# Substitutions in a minibinder against MsrA

The target was peptide methionine sulfoxide reductase MsrA from Pseudomonas putida.

Target sequence: MVLRSEILVNKNVMPTAEQALPGRETPMSLPEFHYVFEGTPLLGPFFEGAIDFAIFGLGCFWGAERRFWQREGVVSTVVGYAGGFTPHPTYEEVCSGLTGHTEVVLVVFDKDKVSYRELLAMFWELHNPTQGMRQGNDVGTQYRSAIYCTSPEQLEQAEASRDAFQAELSKAGFGEITTEIDQAPTVYFAEAYHQQYLAKNPQGYCGIGGTGVCLPPSLQGN

Starting binder sequence: MKELLKVENVQSAILYTLFAMWEKMGLDLKEFEKLAKEYKEAEKKGDKKAMFEIRNKLKKKVR

In silico complex, binder last:
């Protein structure tokens, strides 16, 4: 018997940089256009409207992406991997627990049609952000809750929204929020077949489910 | 400039959108190129703070 690796992978624990897979320099090849928003370049450039960019991890990105593209004011969505070490990882590498990445959705939005605060409300309400290195039945660091901010304004708003949502969760008997809130690291693309997966595969399933807790309306943009 | 605008990840896609906005507004593309090179160096080092600050500088000019 040949030992392939001495690393014992605990999917609930972030790998170290030394344990992480080496990845590659070649990015995933993506479709030119968004599958749902016909004629929209998937990756831009976007210069019509008051365009901004949000990045969220809230468990399996199939369902997360769909929930965001269904929101009026969202211009494009892309699924990817972030928060770990391995450059340009494959899905299989991410699922091994040896990249440190979580599944994320890039949300390209028009600030005149939907605010970042409104997207934060969706983020908090669409999943259980108290579960650490899992989301529902999906166990692993790749399913951890995350907000990766693309501006100082977003960081401030994300932290304020966390405090507000924590208060509501505590009233409902939930634990502490475990969401990682940070300045955005490099976000790598997921494979083309993952992009807009639930639109391409309507029979597909992604069991993201919230806590039933809502943010007060005054904290959603008023 | 072509190599700086190659879209390889989400951040370079954002940079490409910012470049398109700078070009449309007639902003100084030499300044853009300088900041984009600094961004790429920060990215190679994993310096999230530098990446964040440079992106914000590019974004503020579009306003």
């Amino acid at each position: 018997m040949v030992l392939r690796s001495e690393i014992l992978v605990n999917k609930n624990v972030m790998p170290t940089a030394e344990q992480a897979l080496p990845g590659r320099e070649t990015p995933m090849s993506l479709p030119e256009f968004h599958y749902v928003f016909e004629g929209t370049p998937l990756l831009g450039p976007f210069f019509e409207g008051a365009i901004d960019f949000a990045i969220f991890g809230l468990g399996c990105f199939w369902g997360a992406e769909r929930r965001f593209w269904q929101r009026e004011g969202v211009v494009s969505t892309v699924v990817g991997y972030a928060g770990g070490f391995t450059p340009h990882p494959t899905y299989e590498e991410v699922c091994s627990g040896l990249t440190g990445h979580t599944e994320v959705v890039l949300v390209v939005f028009d600030k005149d049609k939907v605010s970042y605060r409104e997207l934060l409300a969706m983020f908090w309400e669409l999943h259980n952000p108290t579960q650490g290195m899992r989301q529902g039945n999906d166990v692993g660091t790749q399913y951890r809750s995350a907000i990766y901010c693309t501006s100082p304004e977003q960081l401030e708003q994300a932290e304020a929204s966390r405090d507000a949502f924590q208060a509501e969760l505590s009233k409902a008997g939930f634990g502490e929020i475990t969401t990682e809130i940070d300045q955005a690291p490099t976000v790598y693309f997921a494979e083309a077949y993952h992009q807009q997966y639930l639109a391409k595969n309507p029979q597909g399933y992604c069991g993201i489910g919230g806590t039933g807790v809502c943010l007060p309306p005054s904290l959603q943009g008023n | 400039m072509k190599e700086l605008l190659k879209v390889e990840n989400v951040q370079s896609a954002i940079l490409y959108t910012l470049f398109a906005m700078w070009e449309k507004m007639g902003l100084d593309l030499k300044e853009f190129e300088k900041l984009a090179k600094e961004y790429k160096e920060a990215e190679k080092k994993g310096d999230k703070k530098a990446m964040f600050e440079i992106r914000n500088k590019l974004k503020k000019k579009v306003r």

All structures and binding effects described here were computed predictions, not measurements.

## Helix 1 and the loop before it

Against the starting design, the variant N9S, A13G, T17I was predicted to bind worse. In binder helix 1, Thr17 had hydrogen-bonded to the backbone of target Phe46; isoleucine, lacking a hydroxyl, kept only packing. Gly13 traded contact with target Leu43 for a backbone hydrogen bond to Val187, while Ser9, in the preceding loop, left target Thr186. The pose shifted, and no single substitution could be blamed.

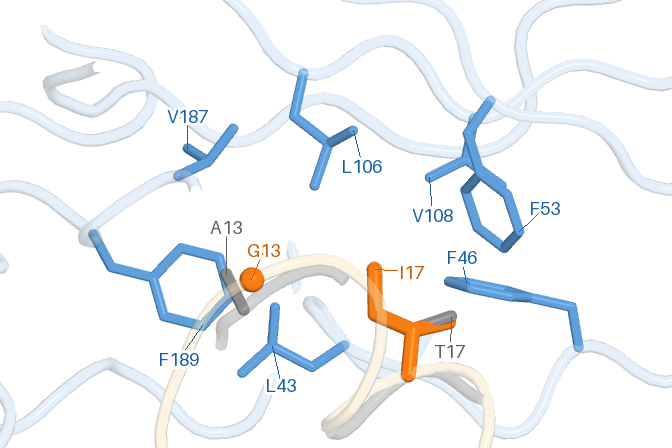
T17I and A13G near target Leu43, Phe46 and Val187, with the old binder laid onto the new pose (old side chains gray, new orange, target residues blue). The close-ups each come from a single predicted structure, whose polar contacts are dashed; only those that persist from model to model count as bonds in the text.

For this binder, E8H with K59H was predicted to be binding-neutral. Loop residue His8 lay against target Pro27, as glutamate had. In helix 3, His59 lost lysine's salt bridge to target Asp52, but one appeared between binder Lys24 and target Glu48, perhaps compensating. The starting design remained the running best.

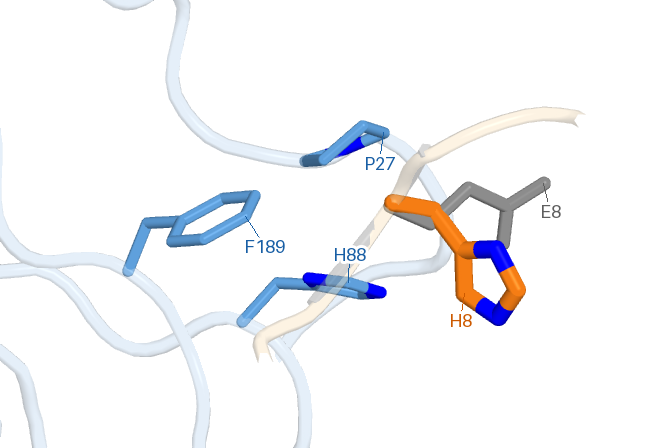
E8H beside target Pro27, His88 and Phe189.

The variant V7F, A20F, M21E was classed as affinity-reducing in the predictions. Phe7 reached target Leu43 as well as Phe189, whereas Phe20 merely kept alanine's partners, target Pro45 and Phe47. Glu21 gave up methionine's packing against target Phe47 and Ile51, and binder Thr17 lost its hold on target Phe46. The extra aromatic bulk apparently did not repay these losses.

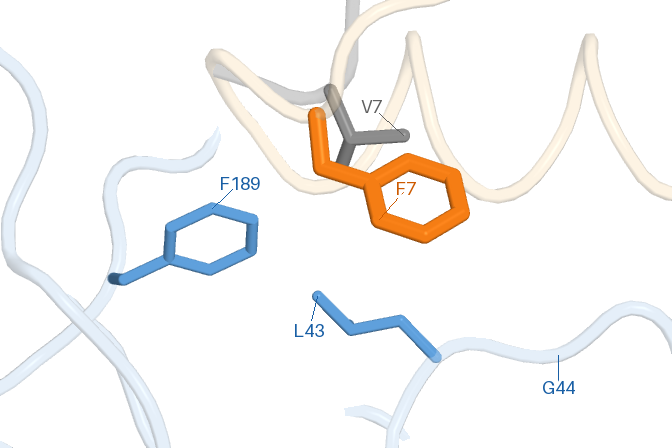
V7F beside target Leu43, Gly44 and Phe189.

Compared with the running best, Q11S with T17I gave worse predicted binding. The amide of binder Gln11 had hydrogen-bonded to the target backbone at Pro185 and Val187, and serine was probably too short to do the same. Ile17 again forfeited the hydrogen bond to target Phe46. With these polar attachments gone from helix 1, the binder settled differently.

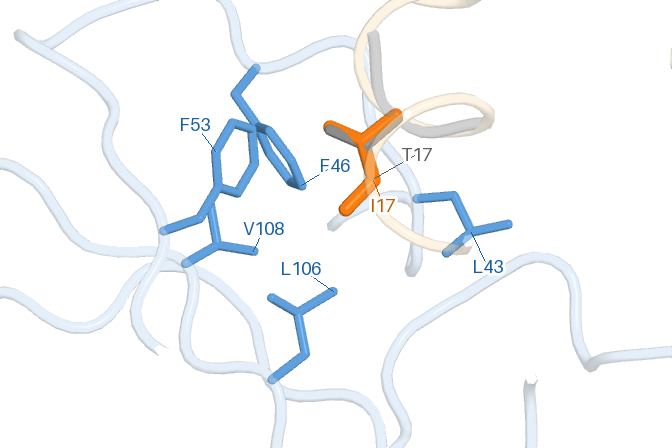
T17I near target Leu43, Phe46 and Phe53, with the old binder superposed on the new pose.

## Helices 1 and 3 together

M21E with K48S was predicted to hinder binding greatly. In helix 3, Lys48 had formed a salt bridge with target Asp182 and rested against Pro185; the short, uncharged serine lay against target Gln183 instead. Glu21 again shed methionine's hydrophobic contacts, and binder Gln11 lost its hydrogen bond to target Val187. The broken charge pair was a plausible cause, though it was not tested alone.

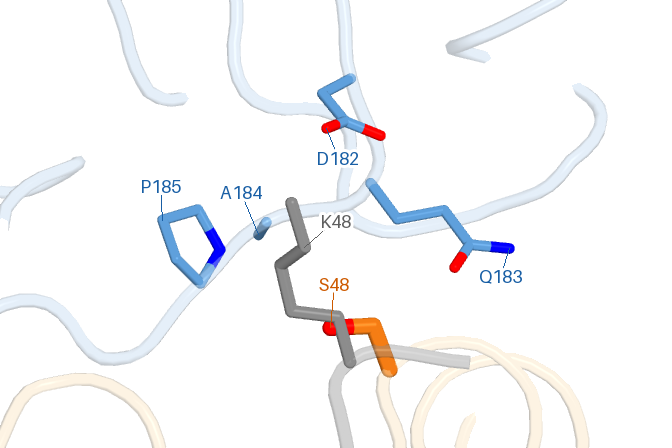
K48S beside target Asp182, Gln183 and Pro185.

The variant I14Y, R55T was predicted to be slightly affinity-enhancing and became the running best. Tyr14, in helix 1, preserved isoleucine's contact with target Phe53 and added a hydrogen bond to Asp52, so a ring with a polar tip may have suited this spot. Binder position 55, in helix 3, only grazed the target before and after. Binder Lys24 also gained contacts with target Phe47 and Glu48.

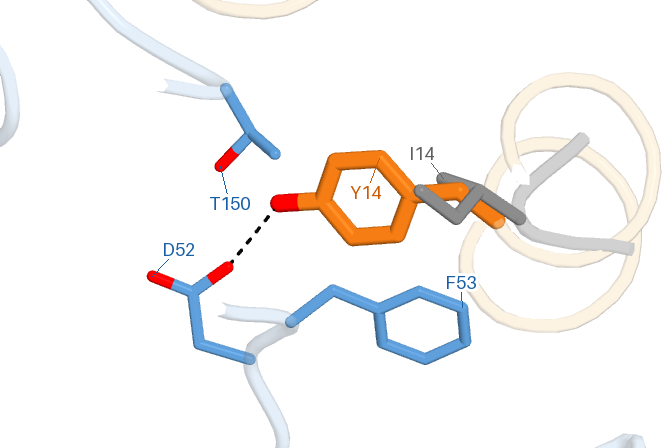
I14Y beside target Asp52, Phe53 and Thr150.

Against this new running best, N9S, T17I and T55M together gave roughly equivalent predicted binding. The longer Met55 reached target Thr150, while Ser9 lost target Thr186 and Ile17 lost the hydrogen bond to target Phe46. The pose moved, bringing binder Leu5 against target Pro27 and Phe189, which may have offset the losses. These substitutions were not kept.

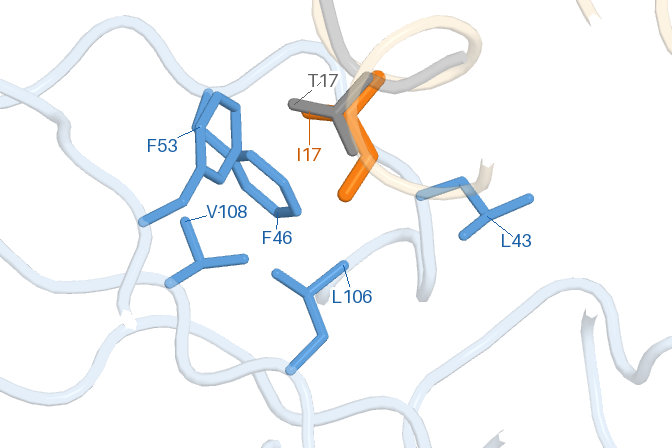
T17I among target Leu43, Phe46 and Phe53, with the old binder overlaid on the new pose.

## The hydrophobic face of helix 1

For this binder, N9S, V10I and T17I together were modelled as binding-neutral. Binder Val10 had nestled among target Phe53, Leu106, Val187 and Phe189, with a backbone hydrogen bond to Val187. In the altered pose, neither Ile10 nor Ser9 held a lasting contact, and Ile17 lay against target Leu43 and Leu106. New contacts from binder Met1 and Leu4 may have compensated. The variant was dropped, having said little about isoleucine's fit in valine's original site.

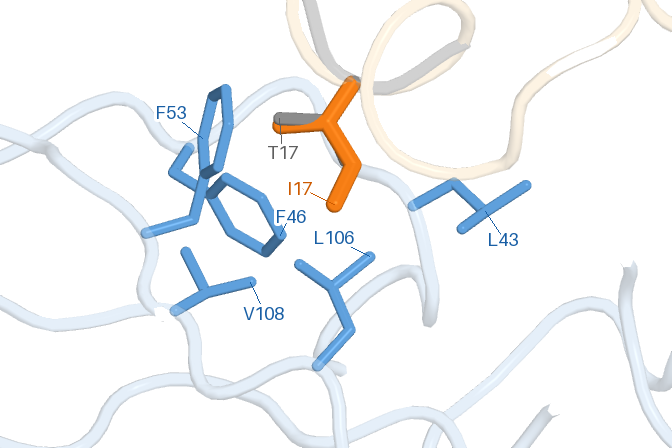
T17I near target Leu43 and Leu106, with the old binder laid onto the new pose.

The variant V10I, Y14I, T55M was computed to be affinity-enhancing and was carried forward. Here Ile10 retained the backbone hydrogen bond and the packing against target Leu106, Val187 and Phe189, while exchanging Phe53 for Val78. Its extra carbon may have filled this hydrophobic site better. Restored Ile14 kept target Phe53 but gave up the bond to Asp52, and Met55 only brushed target Thr150. Binder Glu43 and Lys59 gained hydrogen bonds to target Thr186 and Thr150, respectively, so the credit could not go to Ile10 alone.

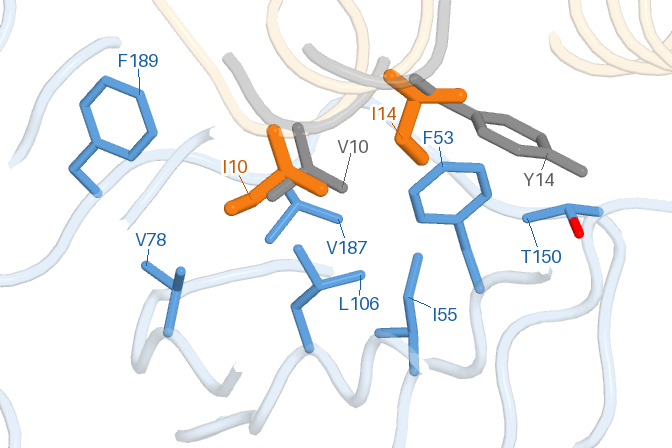
V10I and Y14I among target Phe53, Val78, Leu106, Val187 and Phe189.

## Helix 3 and the surface around target Pro152

Relative to the running best, T17I, N56S and L58I together were predicted to bind worse. Ser56 lay against target Ser151 instead of Pro152, and binder position 58 had no stable target contact either way. Ile17 added target Leu43 but sacrificed the hydrogen bond to Phe46, while binder Tyr16 and Ala20 lost target Pro45 and Phe47. Threonine's hydroxyl may have helped seat helix 1 along that target loop.

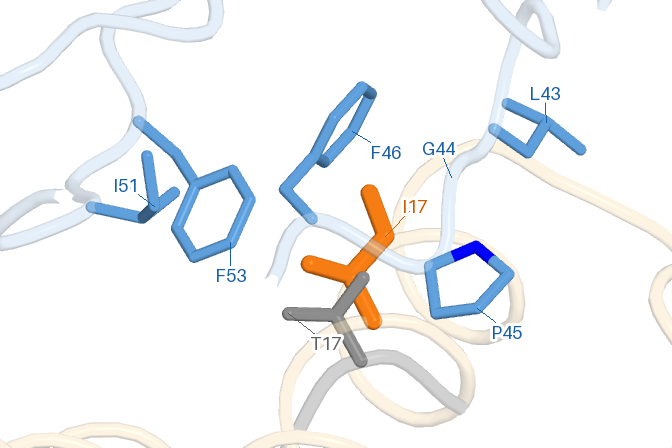
T17I beside target Leu43, Pro45, Phe46 and Phe53.

The combination V7M, F52N, N56R was expected to leave binding about unchanged and was not retained. Met7 added contact with target Leu43, and Arg56 formed a salt bridge with target Glu153. Asn52 kept most of phenylalanine's neighbours and hydrogen-bonded to the backbone of target Cys149. New polar bonds must repay the cost of displacing water, which might explain why they brought no net gain.

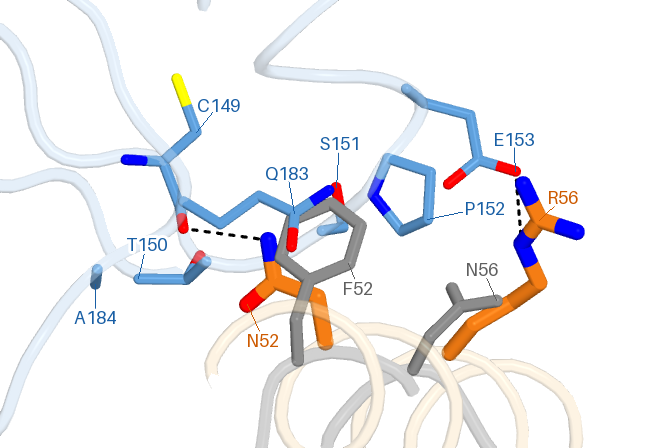
F52N and N56R beside target Cys149, Pro152 and Glu153.

The variant K2E, N56S was classed as affinity-neutral by prediction and was also set aside. Binder position 2, in the opening loop, made no persistent contact with either charge. Ser56 only skimmed target Pro152, where asparagine had packed, suggesting that this contact mattered little.

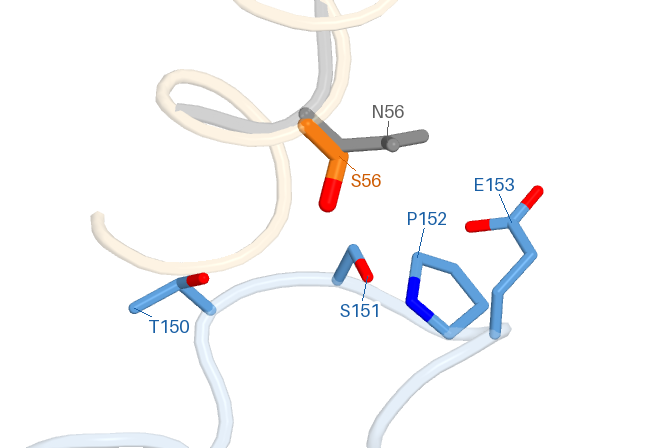
N56S beside target Thr150, Ser151 and Pro152.

## Helix 1 between target Val187 and Phe53

Against the running best, Q11N with M21E was predicted to bind slightly better, and both substitutions were kept. Unlike serine, Asn11 retained an amide, preserving the hydrogen bonds to the target backbone at Pro185 and Val187 and the packing against Thr186. Its shorter chain may have been easier to hold in place. Glu21 lost target Ile51, while binder Met55 and Lys59 settled against target Thr150. Because M21E had also appeared in poorer variants, its own contribution remained unclear.

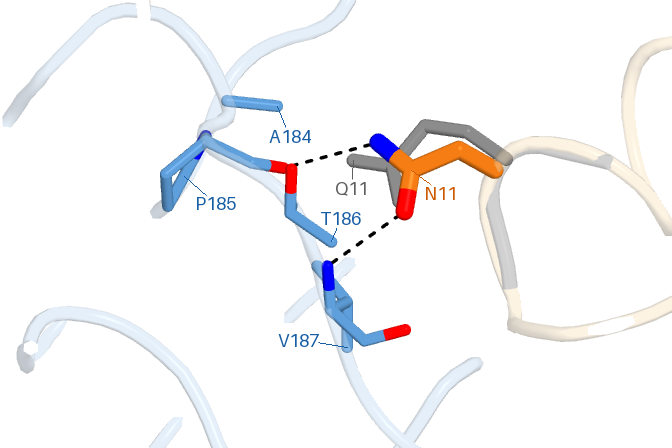
Q11N beside target Pro185, Thr186 and Val187.

For this binder, E8M, I14L and K49H together were predicted to hinder binding severely. Met8 lost target Pro27, and His49, in helix 3, lost lysine's faint contact with target Gln183. Leu14 still met target Phe53 and added Thr150, but the binder shifted and its Ile10 lost target Val78 and Leu106. Leucine branches farther from the backbone than isoleucine and may have reseated the helix, although the other substitutions could have contributed.

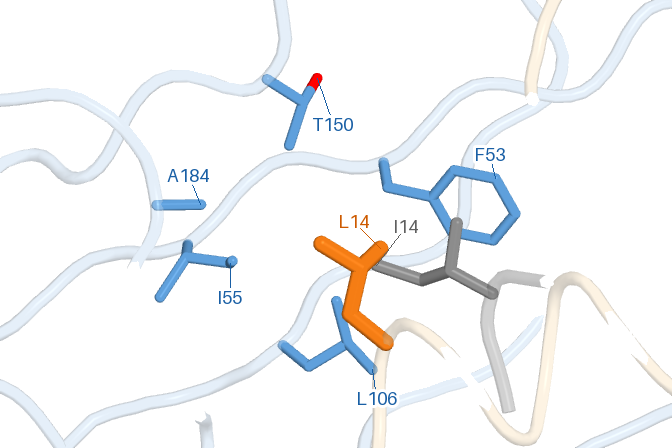
I14L near target Phe53, Leu106 and Thr150, with the old binder superposed on the new pose.

## The interface as a whole

The best design was the one reached with Q11N and M21E, and it differed from the start by V10I, Q11N, M21E and R55M. It was predicted to bind far better than the start, with a confidently modelled interface.

Final binder sequence: MKELLKVENINSAILYTLFAEWEKMGLDLKEFEKLAKEYKEAEKKGDKKAMFEIMNKLKKKVR

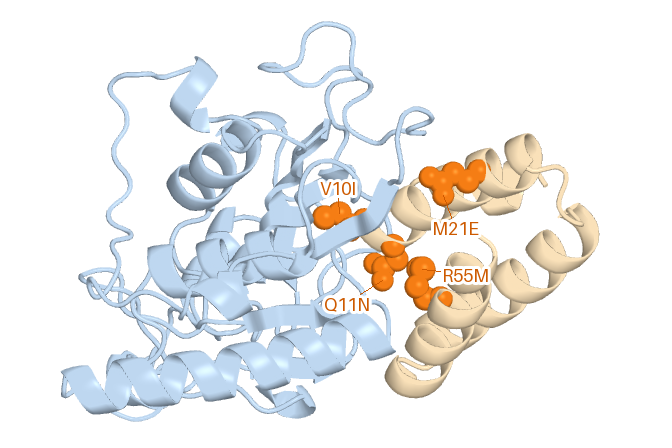
The final complex, with the target pale blue, the binder pale orange and side chains that differ from the start as orange spheres.

On helix 1, the predictions favored branched hydrophobic side chains beside polar ones that could reach the target backbone. Binder Ile10 sat among target Val78, Leu106, Val187 and Phe189, and binder Ile14 covered target Phe53, where tyrosine also served. An amide at binder position 11 bonded to target Pro185 and Val187, and binder Thr17 bonded to target Phe46.

On helix 3, the favored design paired binder Lys48 and Lys59 with target Asp182 and Asp52, although the latter pair seemed dispensable. Binder Phe52 and Met55 covered the surface around target Thr150, and binder positions 52 and 56 tolerated polar replacements.

Since substitutions always came in groups, the cautions remained inferences. The predictions disfavored variants with serine at binder position 11 or 48, with phenylalanines at 7 and 20, or with Leu14 alongside Met8 and His49. No variant carrying T17I improved predicted binding, and most shifted the pose, which argued for keeping threonine's hydrogen bond over adding hydrophobic contact.